The target is a PH domain-containing protein from Micromonospora: MASTALTADHLHIRFTAGERMWIRREHLTVPLTAVRDATAVTEPLRLARGARSGLAVSGFVKIGTWGVLGGPRQLVSARAGQPGLHLTVDRAVTGYDEILLSDPTAPTVADAIRHATRSRP

The starting antibody Fv, with heavy (HC) and light (LC) chains each numbered sequentially: VH: EVQLVESGGGLVQPGGSLRLSCAASGFTFSDYEMNWVRQAPGKGLEWVSYISDDGGYIYYADSVKGRFTISRDNAKNSLYLQMNSLRAEDTAVYYCARFGESSDGDSSDDDSYYWGQGTLVTVSS VL: DIVMTQSPLSLPVTPGEPASISCRSSQSLLVYDGLTFLDWYLQKPGQSPQLLIYLLSNRFSGVPDRFSGSGSGTDFTLKISRVEAEDVGVYYCMQLIPPLTFGQGTRLEIK

Backbone model:
């Protein structure tokens, strides 16, 4: 699973070696000014929609980019049995409309992101 | 109880067409990617086609590409295979199958792999 | 497409003795966080295929512990520690990376 680290100004997302094969990057740094919404979801696999460039193994994992032929462009690293972080982000800044990450601490991370974005001057 | 029931098989001449249906029940059909798999008499299993849960991604075996079309209707809990330009080598039992487990982690019928009973397609003059 | 190659294609065994079936993939199936996307199926005479082992080594619910799976990213083995009469049928390996592909099958028969 990808790991997240939240700073005052950025969310840093680091991908495992297995995820890098499909996402084609080691990390993604998202400025908090580019985050429009952050929620925790119980079934992140269900939120990936449309045509994809990446891996999908039914009921186990989705890794890569969804929405490549239309709809919201989603960066996805999701697996079964974990809650997930669902971010709505600025496409011009990040290259994606949404980011979906399985994370066992997703409720805490989502709350922290919302707090950091509300507290900005 | 999870059930997958295929129908629409039968005898057809080469060059003909058939449409197979698979009725799903006992699980949330729209949450699952679906497959068609076939088995010629006395032969091994051959994957035929795949469709993602929302229909946004579709894949075919090279042996059927251009001739077969997979589709689904999530409102009717149904999976379809339109088979055109049939050949003798398409003679097989056709299974619809759900592979993989539910993402919610609960132990249930939704967490299992399922195959239908199959429907026989015979392509013969 | 990932080619799956099984051996042997025919396996006569005496009840009570061990059996071993090999499967090889043309590409690694170990592609995400330690998961190997390989399943084993048994098709008993006149039946639909039934899952035995999923994700390399996990026994499916109700499968006896005499069945075990192991392997690397490209080389996989299904073992039956003590073959019983109800184990007769054709065994298939299948890889889960779309497009899905099967091995040719191994017919296990009692002698």
């Amino acid at each position: 699973m990808a790991s997240t680290a939240l700073t005052a100004d950025h969310l840093h997302i680091r991908f495992t070696a297995g995820e890098r094969m499909w996402i084609r990057r080691e990390h993604l740094t998202v400025p908090l000014t580019a985050v429009r919404d952050a929620t925790a979801v119980t079934e992140p696999l269900r939120l990936a929609r449309g045509a994809r460039s990446g891996l999908a193994v039914s009921g186990f994992v989705k890794i890569g980019t969804w929405g490549v032929l239309g709809g919201p462009r989603q960066l996805v690293s999701a697996r079964a049995g974990q809650p997930g972080l669902h971010l709505t982000v600025d496409r011009a800044v990040t290259g994606y409309d949404e980011i979906l990450l399985s994370d066992p601490t997703a409720p805490t991370v989502a709350d922290a992101i919302r707090h950091a974005t509300r507290s900005r001057p | 109880e999870v059930q997958l029931v295929e129908s629409g098989g039968g005898l057809v001449q080469p060059g003909g067409s058939l449409r197979l249906s698979c009725a799903a029940s006992g699980f949330t059909f729209s949450d699952y990617e679906m497959n068609w798999v076939r088995q010629a008499p006395g032969k091994g299993l051959e994957w035929v086609s795949y469709i993602s849960d929302d229909g946004g991604y579709i894949y075919y075996a090279d042996s059927v590409k251009g001739r077969f079309t997979i589709s689904r209707d999530n409102a009717k809990n149904s999976l379809y295979l339109q088979m055109n330009s049939l050949r003798a080598e398409d003679t097989a039992v056709y299974y619809c199958a759900r592979f993989g487990e539910s993402s919610d982690g609960d132990s249930s019928d939704d967490d299992s792999y399922y195959w239908g009973q199959g429907t026989l397609v015979t392509v013969s003059s | 497409d990932i080619v799956m190659t099984q051996s042997p294609l025919s396996l006569p065994v005496t009840p009570g003795e061990p059996a071993s079936i090999s499967c090889r993939s043309s590409q690694s199936l170990l592609v995400y966080d330690g998961l190997t996307f390989l399943d084993w199926y048994l098709q008993k005479p006149g039946q639909s295929p039934q899952l035995l082992i999923y994700l390399l080594s996990n026994r499916f619910s109700g499968v006896p512990d005499r069945f075990s799976g192991s392997g690397s990213g490209t080389d996989f083995t299904l073992k039956i520690s003590r073959v019983e009469a109800e184990d007769v049928g054709v065994y298939y390996c299948m890889q889960l990376i779309p497009p899905l592909t099967f091995g040719q099958g191994t017919r296990l028969e009692i002698k």

All structures and effects on binding here are a prediction model's plausible guesses, not measurements.

## Two light-chain serines

What does LC p.Asp33Ser/p.Ile97Ser do to the starting design, our first parent? Predicted affinity is far lower. In the parent, LC Asp33 in CDR-L1 hydrogen-bonds to target Thr16 and the Met1 backbone, while LC Ile97 in CDR-L3 grazes target Leu55. Serine may be too short for these contacts, but the mutant cannot be placed reliably.

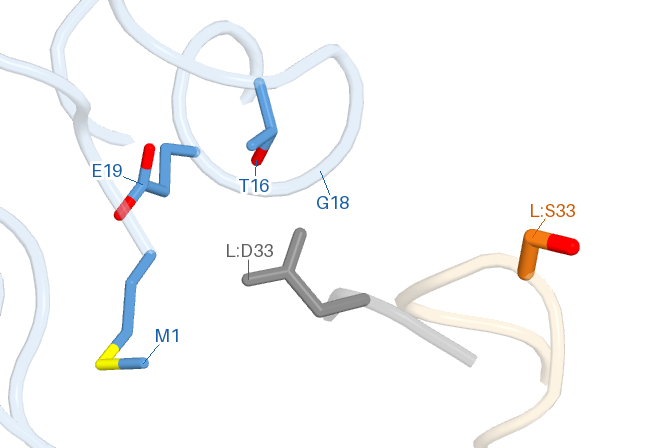
LC p.Asp33Ser on the parent's pose, with the old side chain gray, the new one orange, and target Met1, Thr16 and Glu19 blue. Each close-up shows one of several predicted models, with close polar atoms joined by dashes; some don't hold up in repeat predictions, and the text doesn't count them.

## A leucine and a longer acid

What if the charge is kept, with LC p.Asp33Glu alongside HC p.Phe99Leu? The modelled interaction gets much weaker, with no dependable pose. HC Phe99 in CDR-H3 only brushes target Ser58 in the parent, so it may matter more for loop shape. Glutamate's extra length could also misplace the hydrogen bonds of LC Asp33.

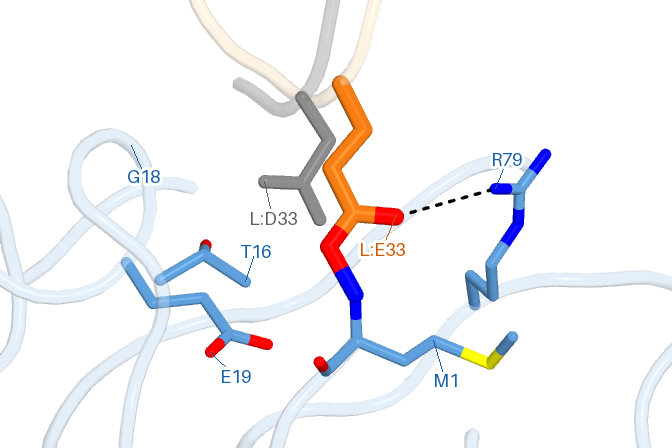
LC p.Asp33Glu near target Met1, Thr16 and Arg79.

## Neighbours in CDR-H2

How does HC p.Gly56Ser/p.Tyr57Trp fare? It is expected to be a weaker binder. The parent's HC Gly56 shares a backbone hydrogen bond with target Ala51, and HC Tyr57 rests against target Arg52. Larger residues might crowd this target loop, though the mutant's position is uncertain.

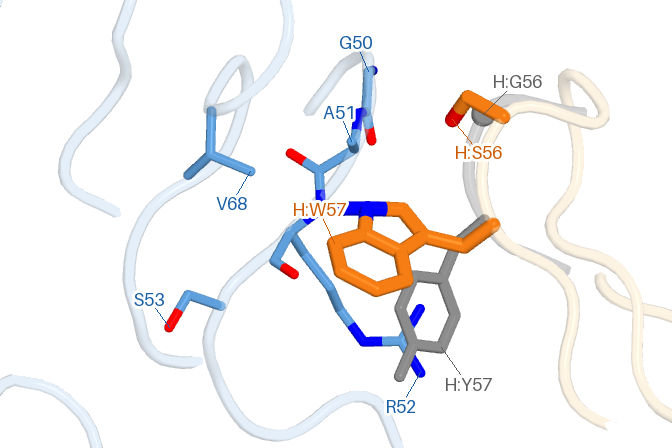
HC p.Gly56Ser/p.Tyr57Trp beside target Gly50, Ala51 and Arg52.

## Rings in the third loops

Do HC p.Phe99Tyr and LC p.Ile97Phe suit the target? Their predicted effect is strongly negative. The original residues merely skim target Ser58 and Leu55, respectively, and no trustworthy complex emerges, so the contacts leave this loss unexplained.

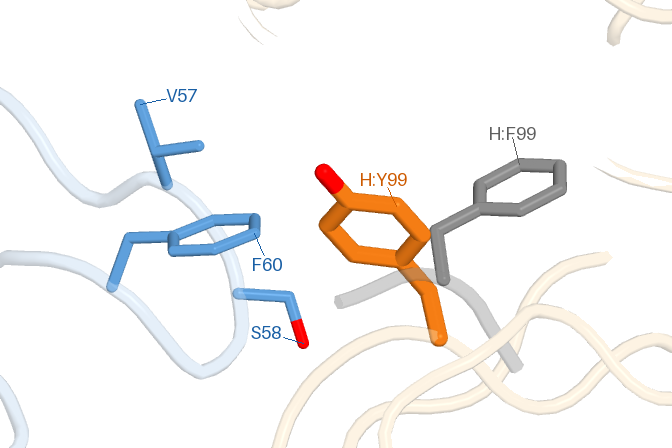
HC p.Phe99Tyr on the parent's pose, near target Val57, Ser58 and Phe60.

## Changes across three loops

What follows from HC p.Tyr57Phe/p.Gly100Tyr/p.Ser102Asn with LC p.Leu55Phe? Predicted affinity is lower. In the parent, HC Tyr57 meets target Arg52, and HC Ser102 has no lasting partner. LC Leu55 leans on target Phe60, which HC Gly100 also grazes. New rings there could cause crowding, but the binding geometry is unresolved.

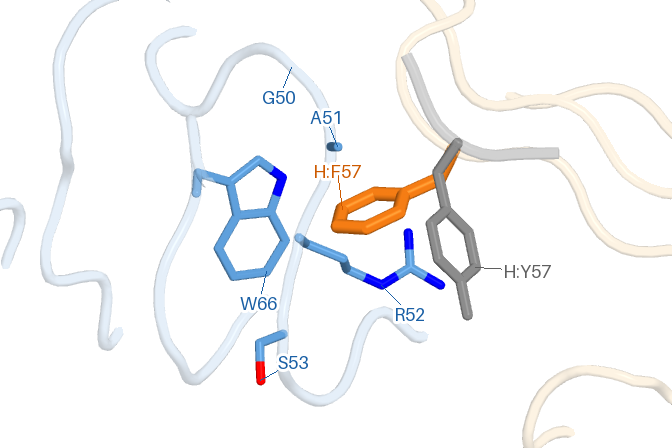
HC p.Tyr57Phe on the parent's pose, near target Ala51 and Arg52.

## Moving an acid along CDR-H3

What does HC p.Glu101Gly/p.Ser103Asp bring? The modelled interaction gets stronger, and this mutant becomes the parent. Where HC Glu101 lies against target Phe60, glycine instead forms backbone hydrogen bonds with target Ser58 and Gly59, probably because it can approach more closely. HC Asp103 replaces a scarcely engaged serine, forming a salt bridge with target Lys62, hydrogen-bonding to the Gly59 backbone and touching Leu45.

The pose also shifts, and HC Asp54 and Gly56 lose their bonds to target Gly50 and Ala51. Neither change can take sole credit.

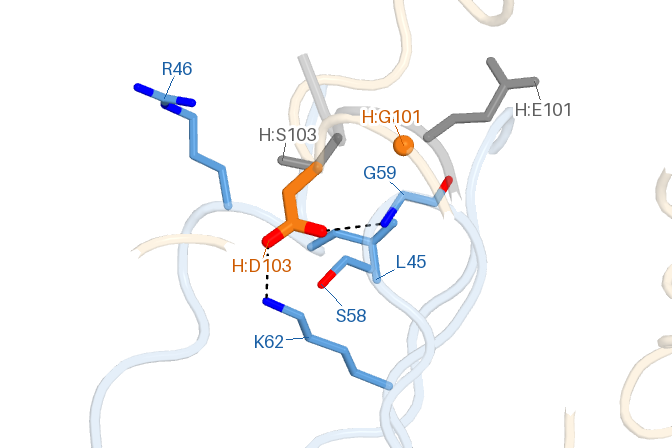
HC p.Glu101Gly/p.Ser103Asp near target Ser58, Gly59 and Lys62, with the old binder laid onto the new pose.

## Rearranging aromatics

How does this parent respond to HC p.Tyr32Val/p.Tyr57Phe with LC p.Leu35Tyr/p.Phe37Trp? A much weaker binder is expected. Beforehand, HC Tyr32 skims target Ser58, HC Tyr57 meets target Arg52, and LC Leu35 and Phe37 both press on target Val61. Enlarging both light-chain residues may overfill that patch, although there is no reliable pose to check.

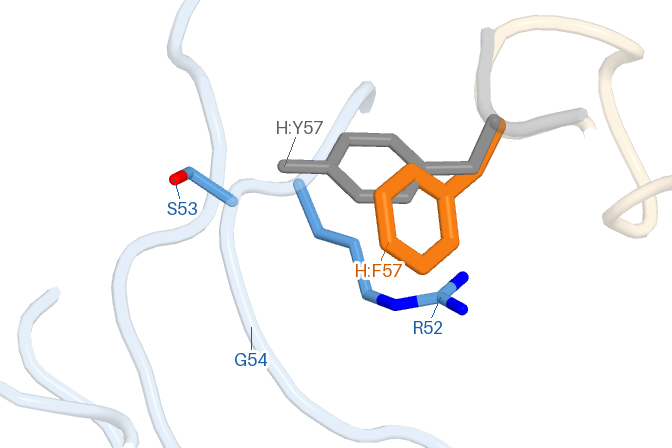
HC p.Tyr57Phe on the parent's pose, beside target Arg52, Ser53 and Gly54.

## Shorter side chains, different rings

What about HC p.Glu33Asp/p.Tyr57Asn with LC p.Tyr32Phe/p.Leu35Trp? Predicted affinity is higher, and all four changes carry forward. HC Asp33 still engages target Ser58. HC Asn57 keeps tyrosine's contact with target Arg52, adds a hydrogen bond to its backbone and touches Ala51, suggesting that a small amide suits this loop.

LC Phe32 gives up tyrosine's hydrogen bonds to target Ser77 but sits against nonpolar Val61 and Ile63. LC Trp35 extends leucine's contacts to target Phe60. Elsewhere, HC Asp31 and Asp53 gain salt bridges with target Arg46 and Lys62, respectively.

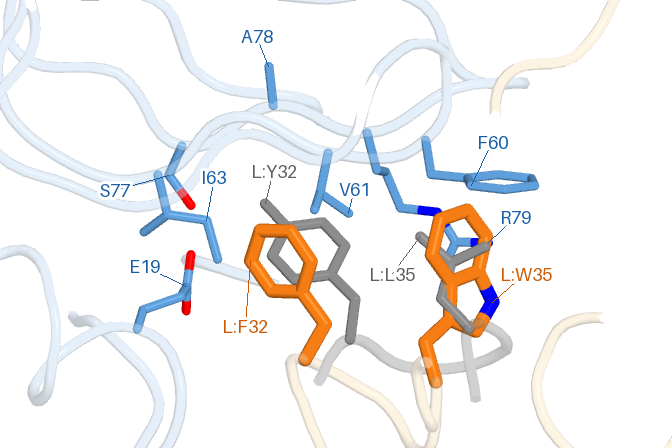
LC p.Tyr32Phe/p.Leu35Trp among target Phe60, Val61, Ile63 and Arg79.

## An arginine and a glutamine

Which way does HC p.Tyr59Arg/p.Gly101Gln move the prediction? The modelled interaction weakens. HC Arg59 puts a positive charge beside target Arg52, which tyrosine only brushes. HC Gln101 contacts target Phe60 but loses glycine's backbone bond to Ser58. Both repulsion and the missing bond may contribute.

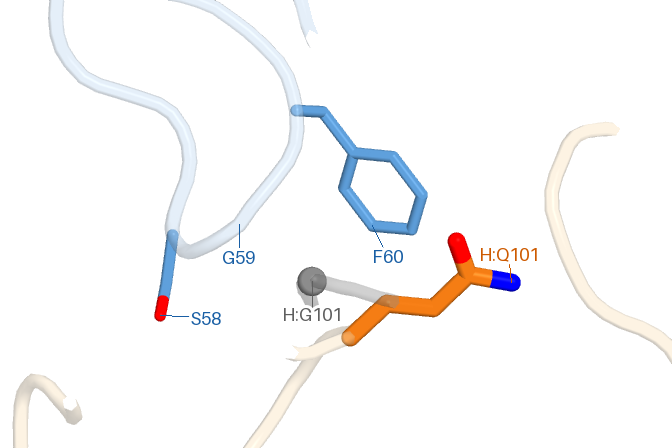
HC p.Gly101Gln beside target Ser58, Gly59 and Phe60.

## CDR-L3 and two tyrosines

What happens with HC p.Tyr32Leu/p.Tyr50Trp and LC p.Leu96Glu/p.Pro98Val? The predicted effect is negative. HC Leu32 loses a faint contact with target Ser58, and the hydrogen bond from HC position 50 switches from target Arg52 to Ser58. LC Glu96 loosens leucine's contact with target Val57, plausibly because a charge suits that nonpolar spot poorly. LC Val98 gains a backbone bond to target Ala56, apparently without making up the difference.

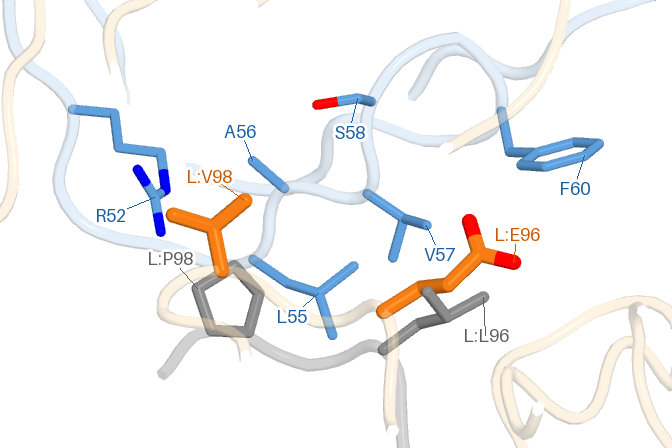
LC p.Leu96Glu/p.Pro98Val near target Arg52, Ala56 and Val57.

## A proline and a tyrosine

How does HC p.Gly56Pro/p.Asp110Tyr compare? It is expected to be a stronger binder and becomes the parent. HC Pro56 settles against target Gly50 and Ala51, which glycine only grazes, and may stiffen CDR-H2. HC Tyr110 reaches target Phe60, whereas aspartate has no steady partner. The pair comes out ahead even though HC Asp53 loses its salt bridge and HC Tyr113 eases off target Phe60.

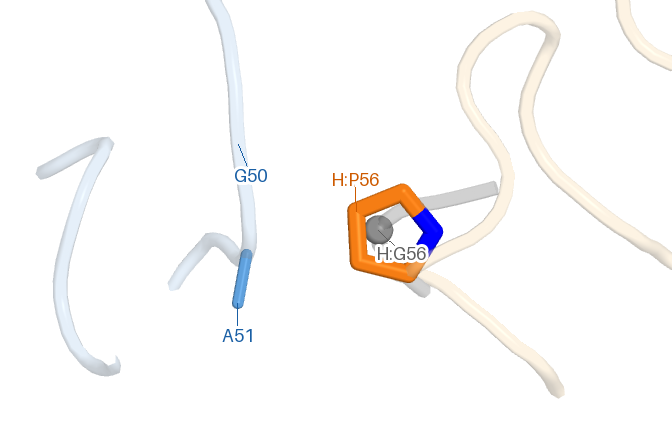
HC p.Gly56Pro beside target Gly50 and Ala51.

## Redistributing charge

What comes of HC p.Asp31Lys/p.Asn57Asp/p.Tyr113Phe with LC p.Phe32Glu? Predicted affinity falls sharply, and no convincing pose remains. Lysine at HC position 31 cannot keep the salt bridge to target Arg46, and aspartate at HC position 57 lacks the amide that can donate hydrogen bonds to the target backbone. LC Glu32 replaces a ring lying against target Glu19, Val61 and Ile63, unpromising company for an acid. These seem likelier causes than altering HC Tyr113, which hardly meets the target.

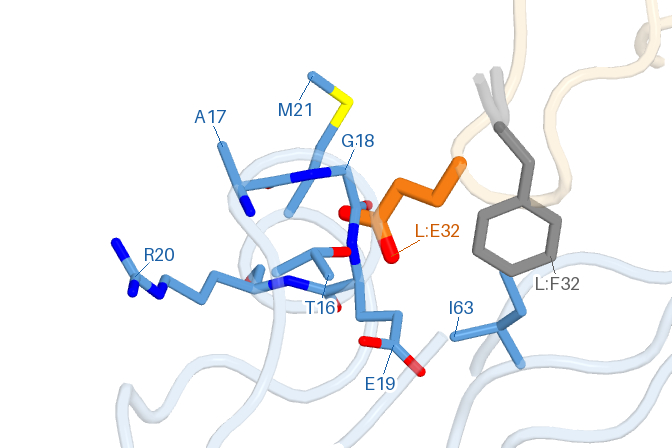
LC p.Phe32Glu on the parent's pose, near target Glu19 and Ile63.

## Three glutamines and a threonine

Where do HC p.Asp33Gln/p.Gly101Gln/p.Ser108Thr and LC p.Trp35Gln lead? To a far weaker modelled interaction. In the parent, HC Asp33 and Gly101 hydrogen-bond to target Ser58, LC Trp35 covers target Phe60, Arg79 and Ala80, and HC Ser108 has no stable contact. The glutamines may disturb both bonding and packing, though the mutant's placement is uncertain.

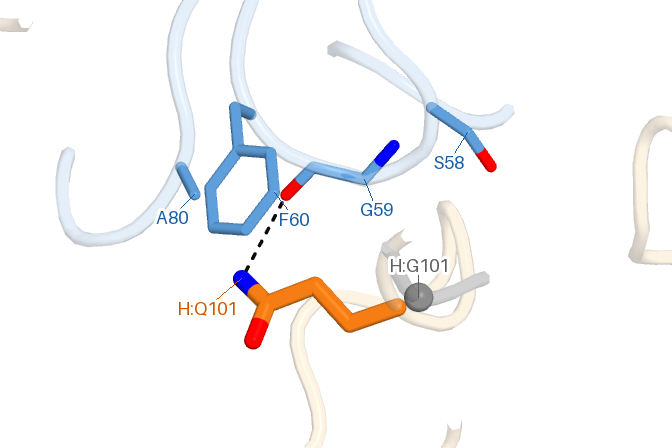
HC p.Gly101Gln near target Ser58, Gly59, Phe60 and Ala80.

## A hydroxyl and a methyl

What is the effect of HC p.Tyr59Phe/p.Gly100Ala? Predicted affinity is much lower. HC Phe59 retains little of tyrosine's contact with target Arg52. HC Ala100 meets target Phe60 more fully than glycine, but HC Tyr110 loses that ring, and HC Asp103 loses target Leu45 and Lys62. The added methyl may displace CDR-H3.

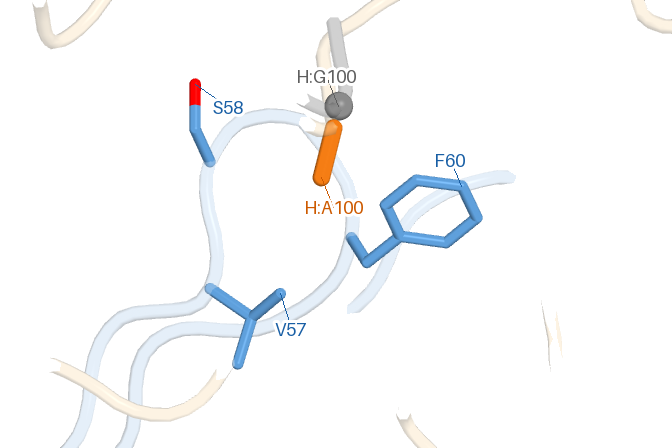
HC p.Gly100Ala beside target Val57, Ser58 and Phe60.

## One serine out, another in

And how does HC p.Ser52Asp/p.Tyr110Ser do? A weaker binder is expected. HC Asp52, like serine, only skims target Arg52 despite their opposite charges, and HC Tyr50 loses its hydrogen bond to that arginine. HC Ser110 no longer reaches target Phe60. Either loss could matter.

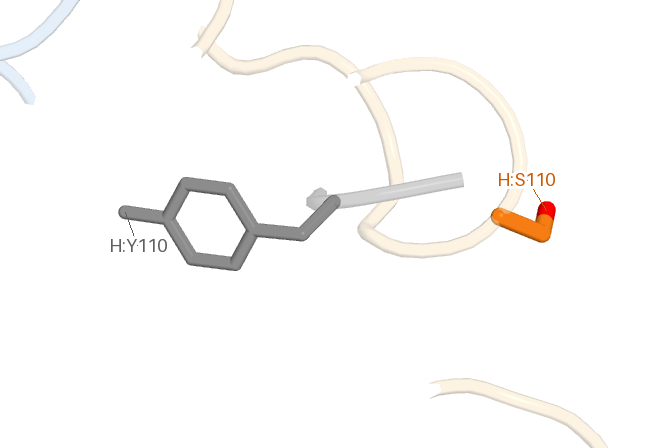
HC p.Tyr110Ser, with the old binder laid onto the new pose and no target residue near enough to draw.

## What the predictions favor

The best design carries HC p.Glu33Asp/p.Gly56Pro/p.Tyr57Asn/p.Glu101Gly/p.Ser103Asp/p.Asp110Tyr and LC p.Tyr32Phe/p.Leu35Trp. Its predicted affinity is far higher than the starting design's, and its interface is modelled with moderate confidence.

Its sequence is: VH: EVQLVESGGGLVQPGGSLRLSCAASGFTFSDYDMNWVRQAPGKGLEWVSYISDDGPNIYYADSVKGRFTISRDNAKNSLYLQMNSLRAEDTAVYYCARFGGSDDGDSSDYDSYYWGQGTLVTVSS VL: DIVMTQSPLSLPVTPGEPASISCRSSQSLLVFDGWTFLDWYLQKPGQSPQLLIYLLSNRFSGVPDRFSGSGSGTDFTLKISRVEAEDVGVYYCMQLIPPLTFGQGTRLEIK

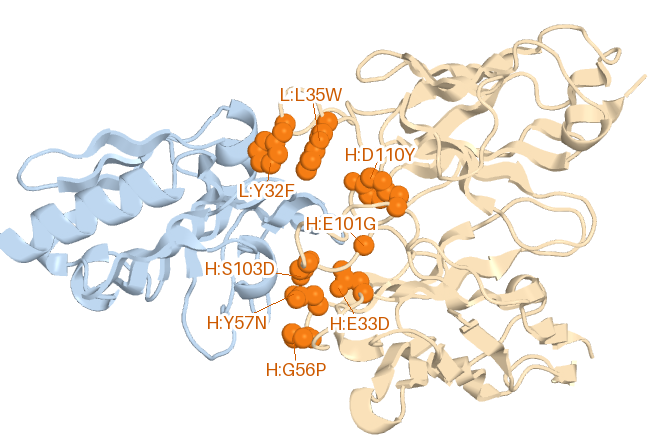
The final complex, with the target pale blue, the binder pale orange and side chains that differ from the start as orange spheres.

Every mutant combines changes, so preferences at single positions remain inferences. Around target Val57, Phe60, Val61 and Ile63, the predictions favor aromatic and nonpolar side chains: LC Phe32, Trp35, Phe37, Leu55 and Leu96, with HC Tyr110. At target Ser58 and Gly59, they favor close hydrogen bonding through HC Gly101 and the short HC Asp33. Target Gly50 to Arg52 suits compact HC Asp54, Pro56 and Asn57, flanked by HC Tyr50 and Tyr59. Acids at HC positions 31 and 103 pair with target Arg46 and Lys62.

The predictions argue against adding side chains at HC positions 100 and 101, replacing HC Phe99 or LC Asp33, placing positive charges near target Arg46 or Arg52, and swapping the light chain's nonpolar contacts for acids or amides.